The binder covered a patch on the target, a bacterial MoaD/ThiS family protein, made up of strand residues and neighbouring loops. It was a largely hydrophobic surface with lysines around it, and the binder, an 85-residue minibinder, met it mainly with a four-stranded sheet. All structures and binding effects here were predicted by computer, with no experimental measurements.

Target sequence: MKCTIVVELKLFMFLKKHLPKTAAEGKVQLEFEKGATVKDLLSRMGIPVEDDNIIVINGIAYKQNDTTNALELNDGDTIAIFPPIAGGSRLLPDLRR

Starting binder: QNLDESDKQMAFRALAEEKGEPKDVTIYFFLDDDKLYIILSFGDQFMFVEEADKNKVDDKKLKKFFEKLGIDAEEILKEIKKFLQ

Computed backbone of the complex, before any changes:
Amino acid sequence: MKCTIVVELKLFMFLKKHLPKTAAEGKVQLEFEKGATVKDLLSRMGIPVEDDNIIVINGIAYKQNDTTNALELNDGDTIAIFPPIAGGSRLLPDLRR
Amino acid sequence: QNLDESDKQMAFRALAEEKGEPKDVTIYFFLDDDKLYIILSFGDQFMFVEEADKNKVDDKKLKKFFEKLGIDAEEILKEIKKFLQ
Repeated sequence: MKCTIVVELKLFMFLKKHLPKTAAEGKVQLEFEKGATVKDLLSRMGIPVEDDNIIVINGIAYKQNDTTNALELNDGDTIAIFPPIAGGSRLLPDLRR
Repeated sequence: QNLDESDKQMAFRALAEEKGEPKDVTIYFFLDDDKLYIILSFGDQFMFVEEADKNKVDDKKLKKFFEKLGIDAEEILKEIKKFLQ
């Protein structure tokens, strides 16, 4: 049964709501069949595939979109997903007041 | 465990310079499990800049990086230090 891959996923901020109760440090290890994609990972976690999160794969940042969602996962991949933040202000101190 | 009280985020909007043209940039900071993550957003593109233990953040490296973008690093570094506390 070596048709599977294992990846490590870390979710940030409100995305942590998609993690199982057993997750530690915002991380889970996920097992997929070979050929699984980022889209399969998003669906497994219940993250809408049409969202525009930031997906970091092995230290490389991608916008969540159809191209990124089609990327294949590899055994040992590390994946981090950050939400798009609508936060912001100009450089301090004038906008957040 | 899904939202740790120590987890924080902040964002700054700044005007950077790329090839002599001003560009809006958003700088995202995330603190999670004592690690600092920095992501820059230029319109539809993202750049992952830094992952470091909060106790190993290199102020000189960050200052040089932001100054290359034409951004006043002193204020950002002050806010990063507060953020890491």

In the starting model, binder F30, Y37, I39 and F48 gathered around target F82. Binder Q9, A11, Y28 and F30 lay against target I85, while binder D32 formed salt bridges with target K10 and K16. Each mutant was made from the working design, meaning the best one so far, and compared with it. Edits always refer to the binder.

With Y28I/E79Y included, the binder was predicted to track the working design closely. Isoleucine at 28 touched target I85, as the tyrosine had. On the binder's second helix, position 79 traded target L92 for P93, and the pose shifted. The contacts appeared to be rearranged for no net gain, and neither edit was kept.

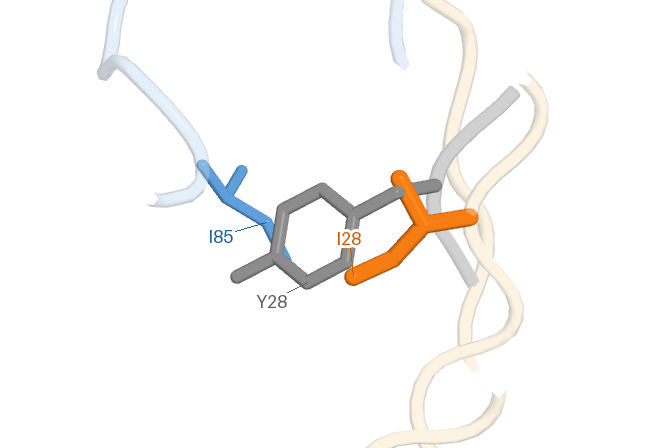
Y28I beside target I85, with the old side chain in gray, the new one in orange and the target's residues in blue. In every panel, a dashed line is a polar contact in that particular model; the text follows the consensus of the predictions, so the two can differ.

The Q9A/F46V variant looked like a better binder in the prediction, and it became the working design. Alanine on the first strand kept target I85 and added M13. Valine on the fourth strand held target A61 and K63, exchanging I54 for Y62. The pose shifted, and the backbone of binder G43 gained a hydrogen bond to target K63. Smaller side chains may have let the sheet settle more comfortably, though the credit belonged to the pair.

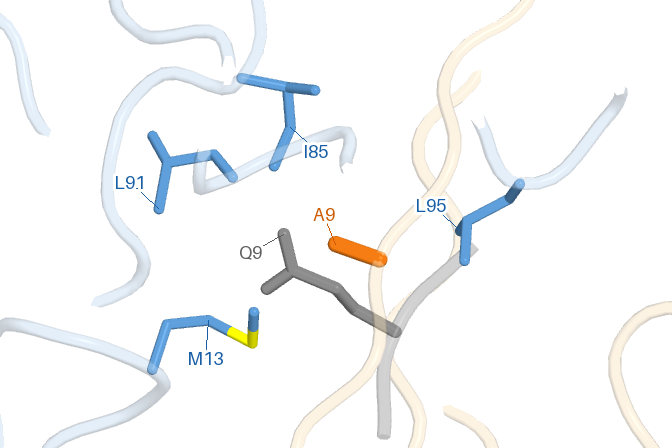
Q9A with target M13, I85, L91 and L95.

Carrying F30M/F48W, the binder was predicted to bind far worse, so both edits were dropped. Binder F30 had lain against target M13, F82 and I85, and F48 against V56. The mutant could not be placed reliably, leaving no new contacts to read. Losing a rigid ring at 30 or fitting a larger one at 48 could each have been costly.

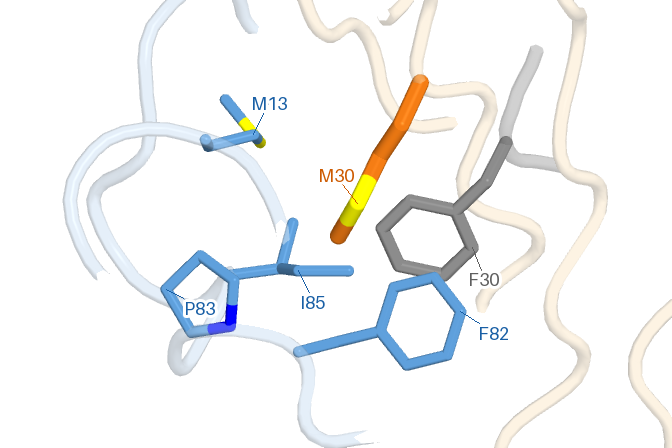
F30M with target M13, F82, P83 and I85.

Basically, K8F/M10Y pushed predicted binding far downward, and the pair was discarded. These first-strand positions had only grazed the target, K8 at M13 and M10 at L92. Aromatic rings might seem a way to build on such light contacts, but no dependable complex emerged, and the old contacts did not explain why.

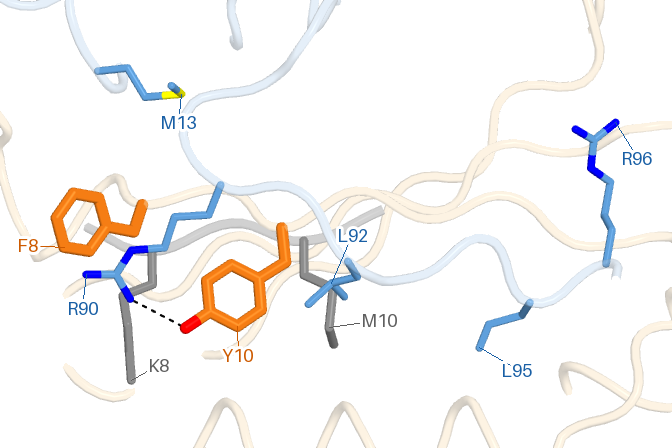
M10Y and K8F with target M13, R90, L92, L95 and R96.

With S41T/F48Y in place, the binder was expected to fall far short of the working design, which stayed unchanged. Binder S41 had brushed target K63, and F48 had rested on V56. The edits added only a methyl and a hydroxyl, yet the binding mode became uncertain. Branching at 41 or a polar group near the target's valine might have been responsible.

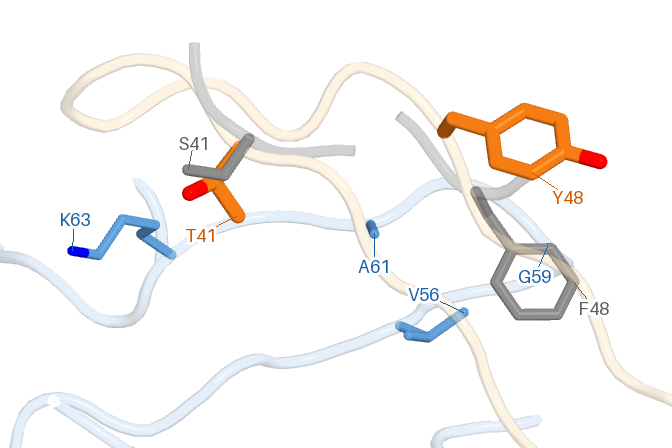
F48Y and S41T with target V56, G59, A61 and K63.

The Y28K/F30Y variant looked like a far worse binder in the model and was set aside. Y28 had contacted target I54 and I85, whereas the lysine merely skimmed I54 and P84 in a shifted pose. Y30 kept target M13 and F82 and hydrogen-bonded to the backbone of P83, but lost I85. Both positions had let go of I85, which plausibly outweighed the new bond in this setting.

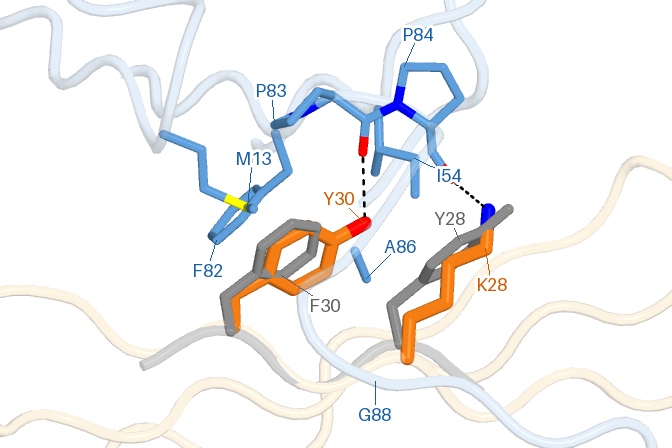
F30Y and Y28K, with the old binder laid onto the new pose, among target residues including I54, F82, P83 and P84.

Carrying A9V/M10K, the binder came out far worse in predicted binding, and neither edit stayed. A9 had sat against target M13 and I85, with binder M10 just reaching L92. There was no trustworthy pose to inspect. Valine may have crowded the alanine's spot, or lysine may have been unwelcome near target L92 and R96.

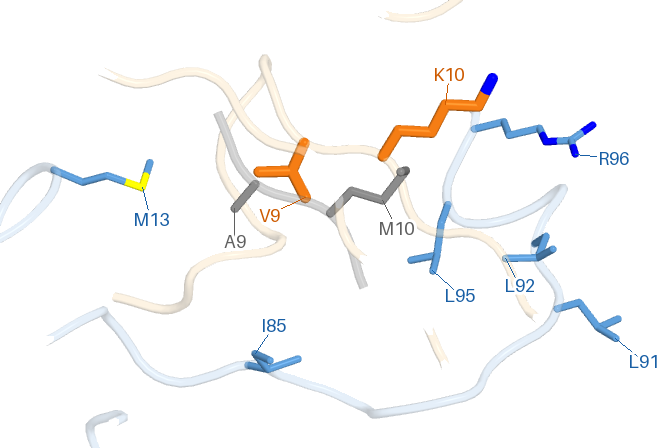
A9V and M10K with target M13, I85, L91, L92, L95 and R96.

In short, A9F/S41Y sent computed binding sharply downward, so it was rejected. Large rings replaced two small side chains, one against target M13 and I85 and the other at the edge of K63. The model found no convincing arrangement. Crowding was a reasonable guess, although this mutant could not show at which site.

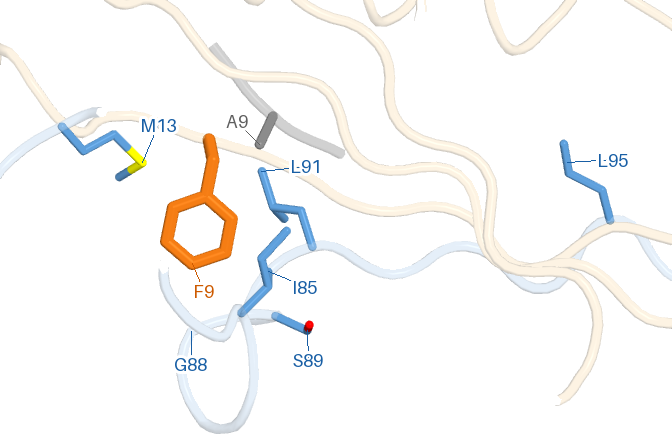
A9F with target M13, I85, G88, S89, L91 and L95.

With A9F/V46L included, the binder was predicted to underperform the working design, and these edits were also left behind. F9 kept target M13 and I85 and reached G88 and S89, while L46 added I54 to A61, Y62 and K63. Elsewhere, binder Y28 lost target I54. The larger side chains touched more of the target without improving the result. Since F9 could be accommodated here, S41Y may have contributed to the previous mutant's steeper drop.

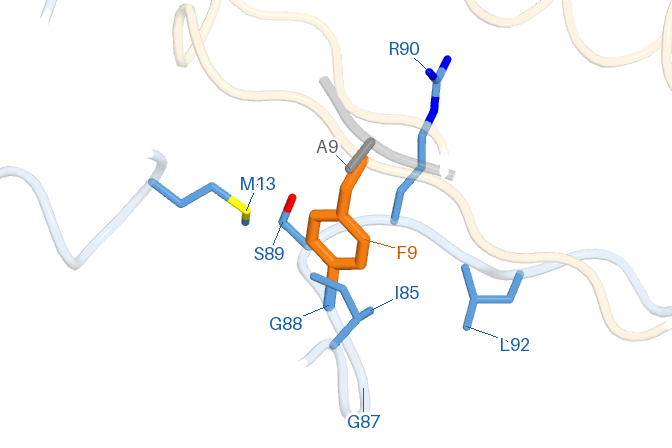
A9F with target M13, I85, G87, G88, S89, R90 and L92.

The Y37E/F48L variant looked far weaker in the prediction and was not kept. Binder Y37 had lain against target F12 and F82, and F48 against V56. The mutant had no reliable placement. Glutamate would pay to shed its water beside two phenylalanines and could not replace the ring's packing, making it a likely suspect, though leucine was not tested separately.

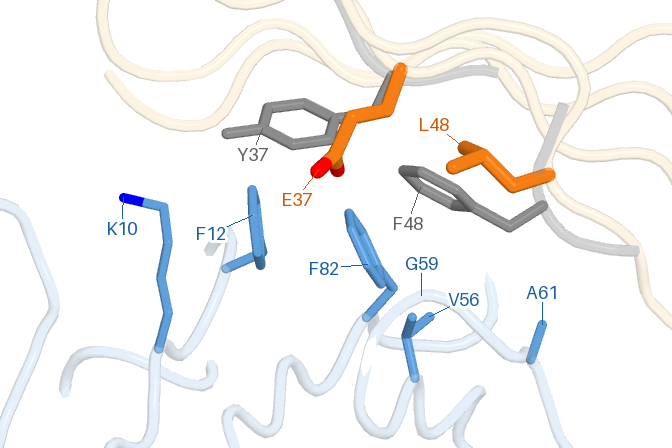
Y37E and F48L, laid onto the earlier design's pose, with target K10, F12, V56, G59, A61 and F82.

Carrying I39F alone, the binder was predicted to bind better, and this became the working design. The isoleucine, on the third strand, had touched target I54 and F82. Phenylalanine kept both and extended to V56 and A61. Binder S41 gained a hydrogen bond to target K63, while F48 lost its hold on V56. The ring apparently filled a hydrophobic space that isoleucine had only partly covered, taking over some of F48's job.

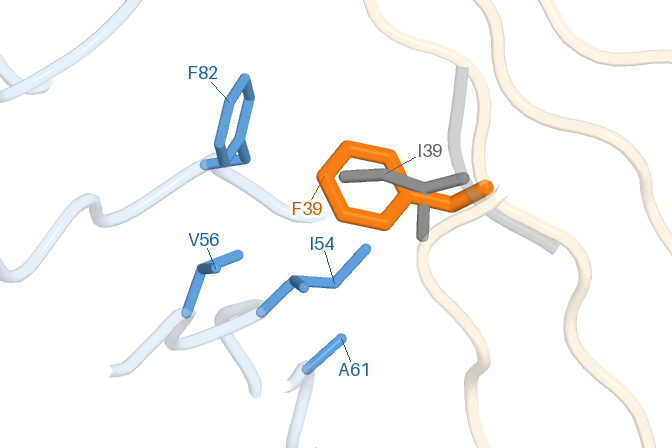
I39F with target I54, V56, A61 and F82.

Basically, F30I/F48T drove predicted binding far downward, and the working design stood. F30 had still bridged target M13, F82 and I85, while F48 now lay at G59. No credible pose remained with the shorter, branched side chains. As with methionine earlier, removing the ring at 30 accompanied a large loss, but both mutants had also changed 48.

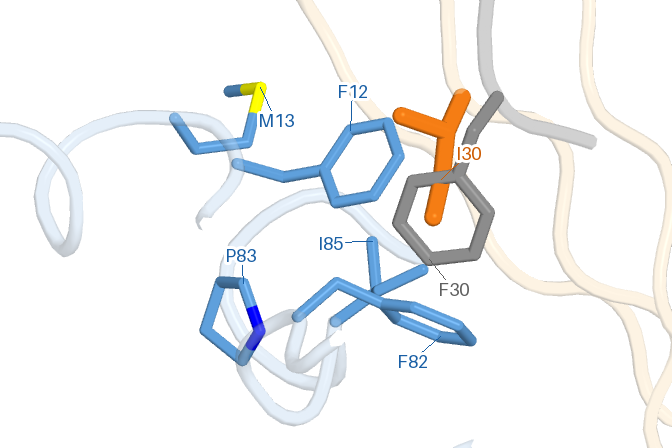
F30I with target F12, M13, F82, P83 and I85.

With K23R/Y28K included, the binder was expected to outbind the working design, and both edits were carried forward. Neither lysine nor arginine at 23 made a lasting target contact. K28 stayed against target I85, presumably through its hydrocarbon stem. Elsewhere, binder R13 formed a backbone-to-backbone hydrogen bond with target L95, and binder I76 met the same leucine. The gain may have come from engaging the target's tail. Y28K had earlier been part of a large loss, so its partner edit or the surrounding sequence seemed to matter.

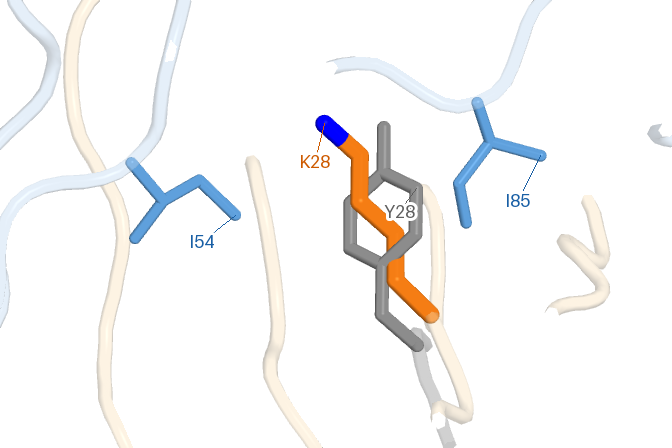
Y28K with target I54 and I85.

The F29R/I76F variant looked like a far worse binder computationally and was dropped. Binder F29 had only grazed target I85, and I76 had held L95 from the second helix. The complex could not be modelled with any certainty. Arginine at 29 might have disturbed the binder's own packing, or the ring at 76 might have crowded the target's tail.

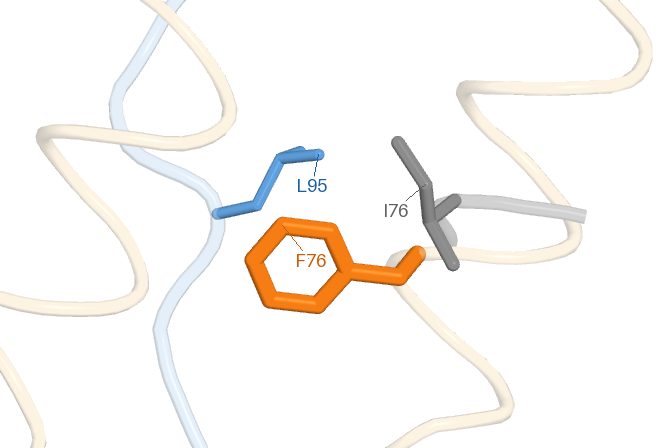
I76F, laid onto the earlier design's pose, with target L95.

Carrying L15R/F39Y, the binder was predicted to bind far worse, so neither edit survived. Binder L15 had rested against target R96, and F39 against I54, V56, A61 and F82. No dependable pose showed the replacements, but each suggested a problem. Arginine would bring like charges together, and tyrosine would push a hydroxyl into a nonpolar patch.

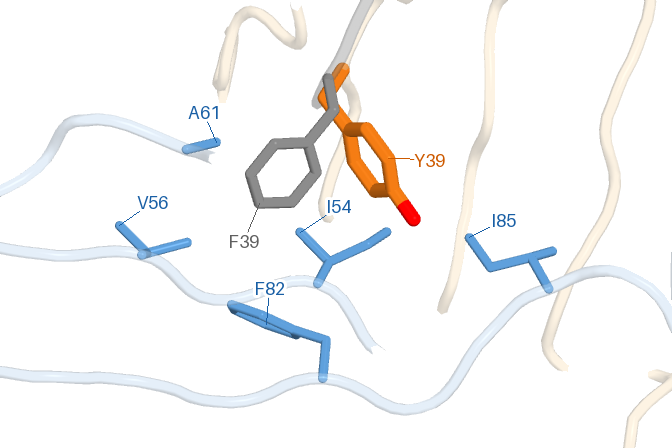
F39Y with target I54, V56, A61, F82 and I85.

Put simply, F30Y/F48M pushed predicted binding upward, giving a new working design. F30 had touched target F82, P83 and I85. Tyrosine hydrogen-bonded to the P83 backbone and, unlike in its earlier appearance, kept I85 as well as F82. F48 had by now been only skimming target V56, G59 and A61, whereas methionine settled against G59. Binder D32 also regained its salt bridge to target K10. The hydroxyl had a partner and flexible methionine may have fitted well beside F39, but their contributions could not be separated.

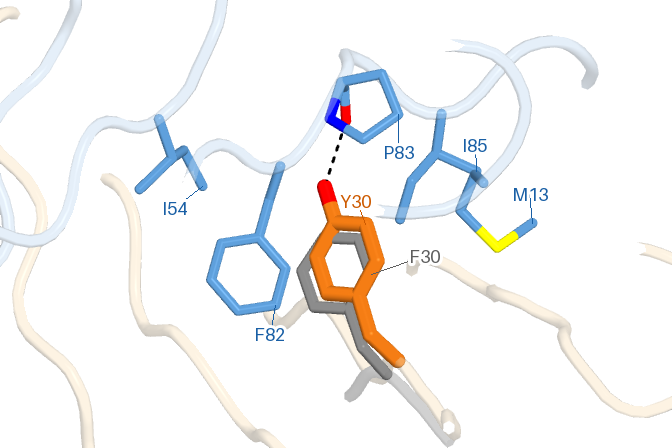
F30Y with target M13, I54, F82, P83 and I85.

With L3S included, the binder was predicted to stay level with the working design, and the edit was not adopted. This loop leucine had touched target M13 in the starting model, but by now neither it nor serine made a consistent contact. That probably explained the indifference.

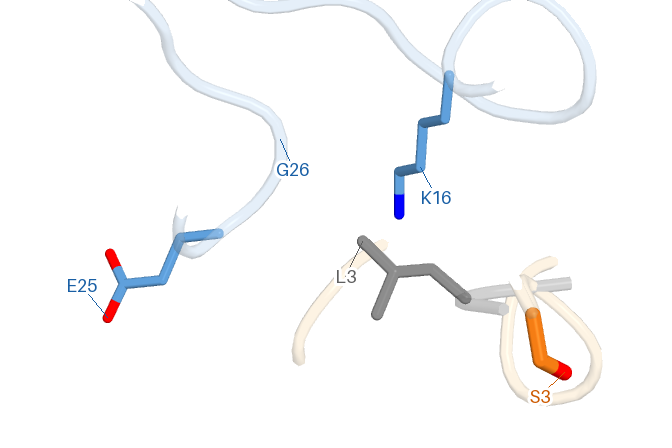
L3S with target K16, E25 and G26.

The K28D/D72E variant looked neither better nor worse in the model, so it was not kept either. Aspartate touched target I85 as lysine had, suggesting that charge mattered little at 28. The longer E72 turned a glancing contact with target L95 into a fuller one. Binder Y30 picked up target M13, but S41 lost its hydrogen bond to K63, and these changes may have cancelled out.

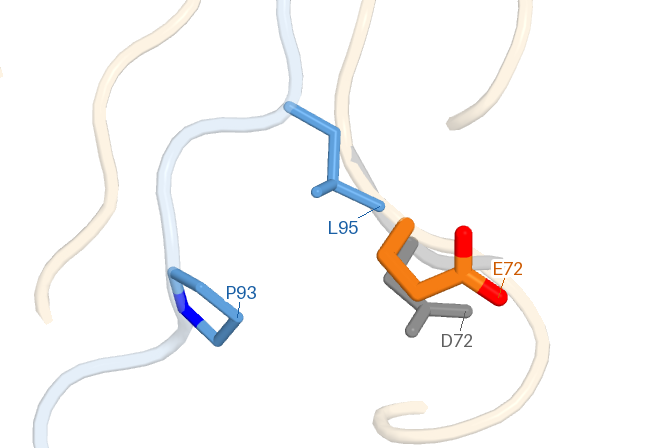
D72E with target P93 and L95.

The best design overall was therefore the one carrying Q9A/K23R/Y28K/F30Y/I39F/F46V/F48M. It was predicted to bind far better than the start, with a confidently modelled interface.

Final binder: QNLDESDKAMAFRALAEEKGEPRDVTIKFYLDDDKLYIFLSFGDQVMMVEEADKNKVDDKKLKKFFEKLGIDAEEILKEIKKFLQ

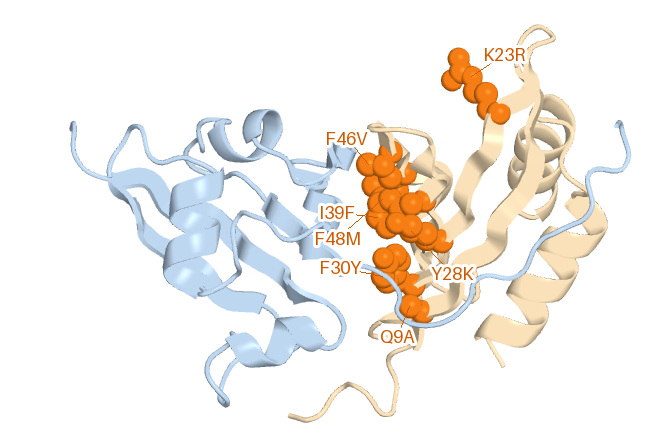
The whole final complex, with the target in pale blue, the binder in pale orange and side chains that differ from the start as orange spheres.

For this target, the predictions favored an aromatic centre around target F82. Phenylalanine at binder 39 covered target I54, V56, A61 and F82, and was the only gain traced to a single edit. Binder Y37 covered target F12 and F82. Position 30 did best with a ring against target F82 and I85, with tyrosine also able to bond to the P83 backbone.

Around that centre, the favored designs had compact side chains: alanine at 9 against target I85, valine at 46 along target A61 to K63, and serine at 41, which joined the G43 backbone in hydrogen-bonding to K63. Methionine was the only replacement at 48 to appear in an improved design. Position 28 accepted varied chemistry in mutants that kept it against target I85. Binder acids met the basic rim, with D32 at target K10 and K16, D7 at K16 and E79 at R90, although binder K82 left a like charge near R90.

The predictions argued against added bulk at 9 and 41, losing the ring at 30 or 37, a hydroxyl at 39, and new positive charge near target R96. All of those warnings came from paired edits, so they were tentative, and Y28K and F30Y showed that edits rejected in one setting could be favored in another.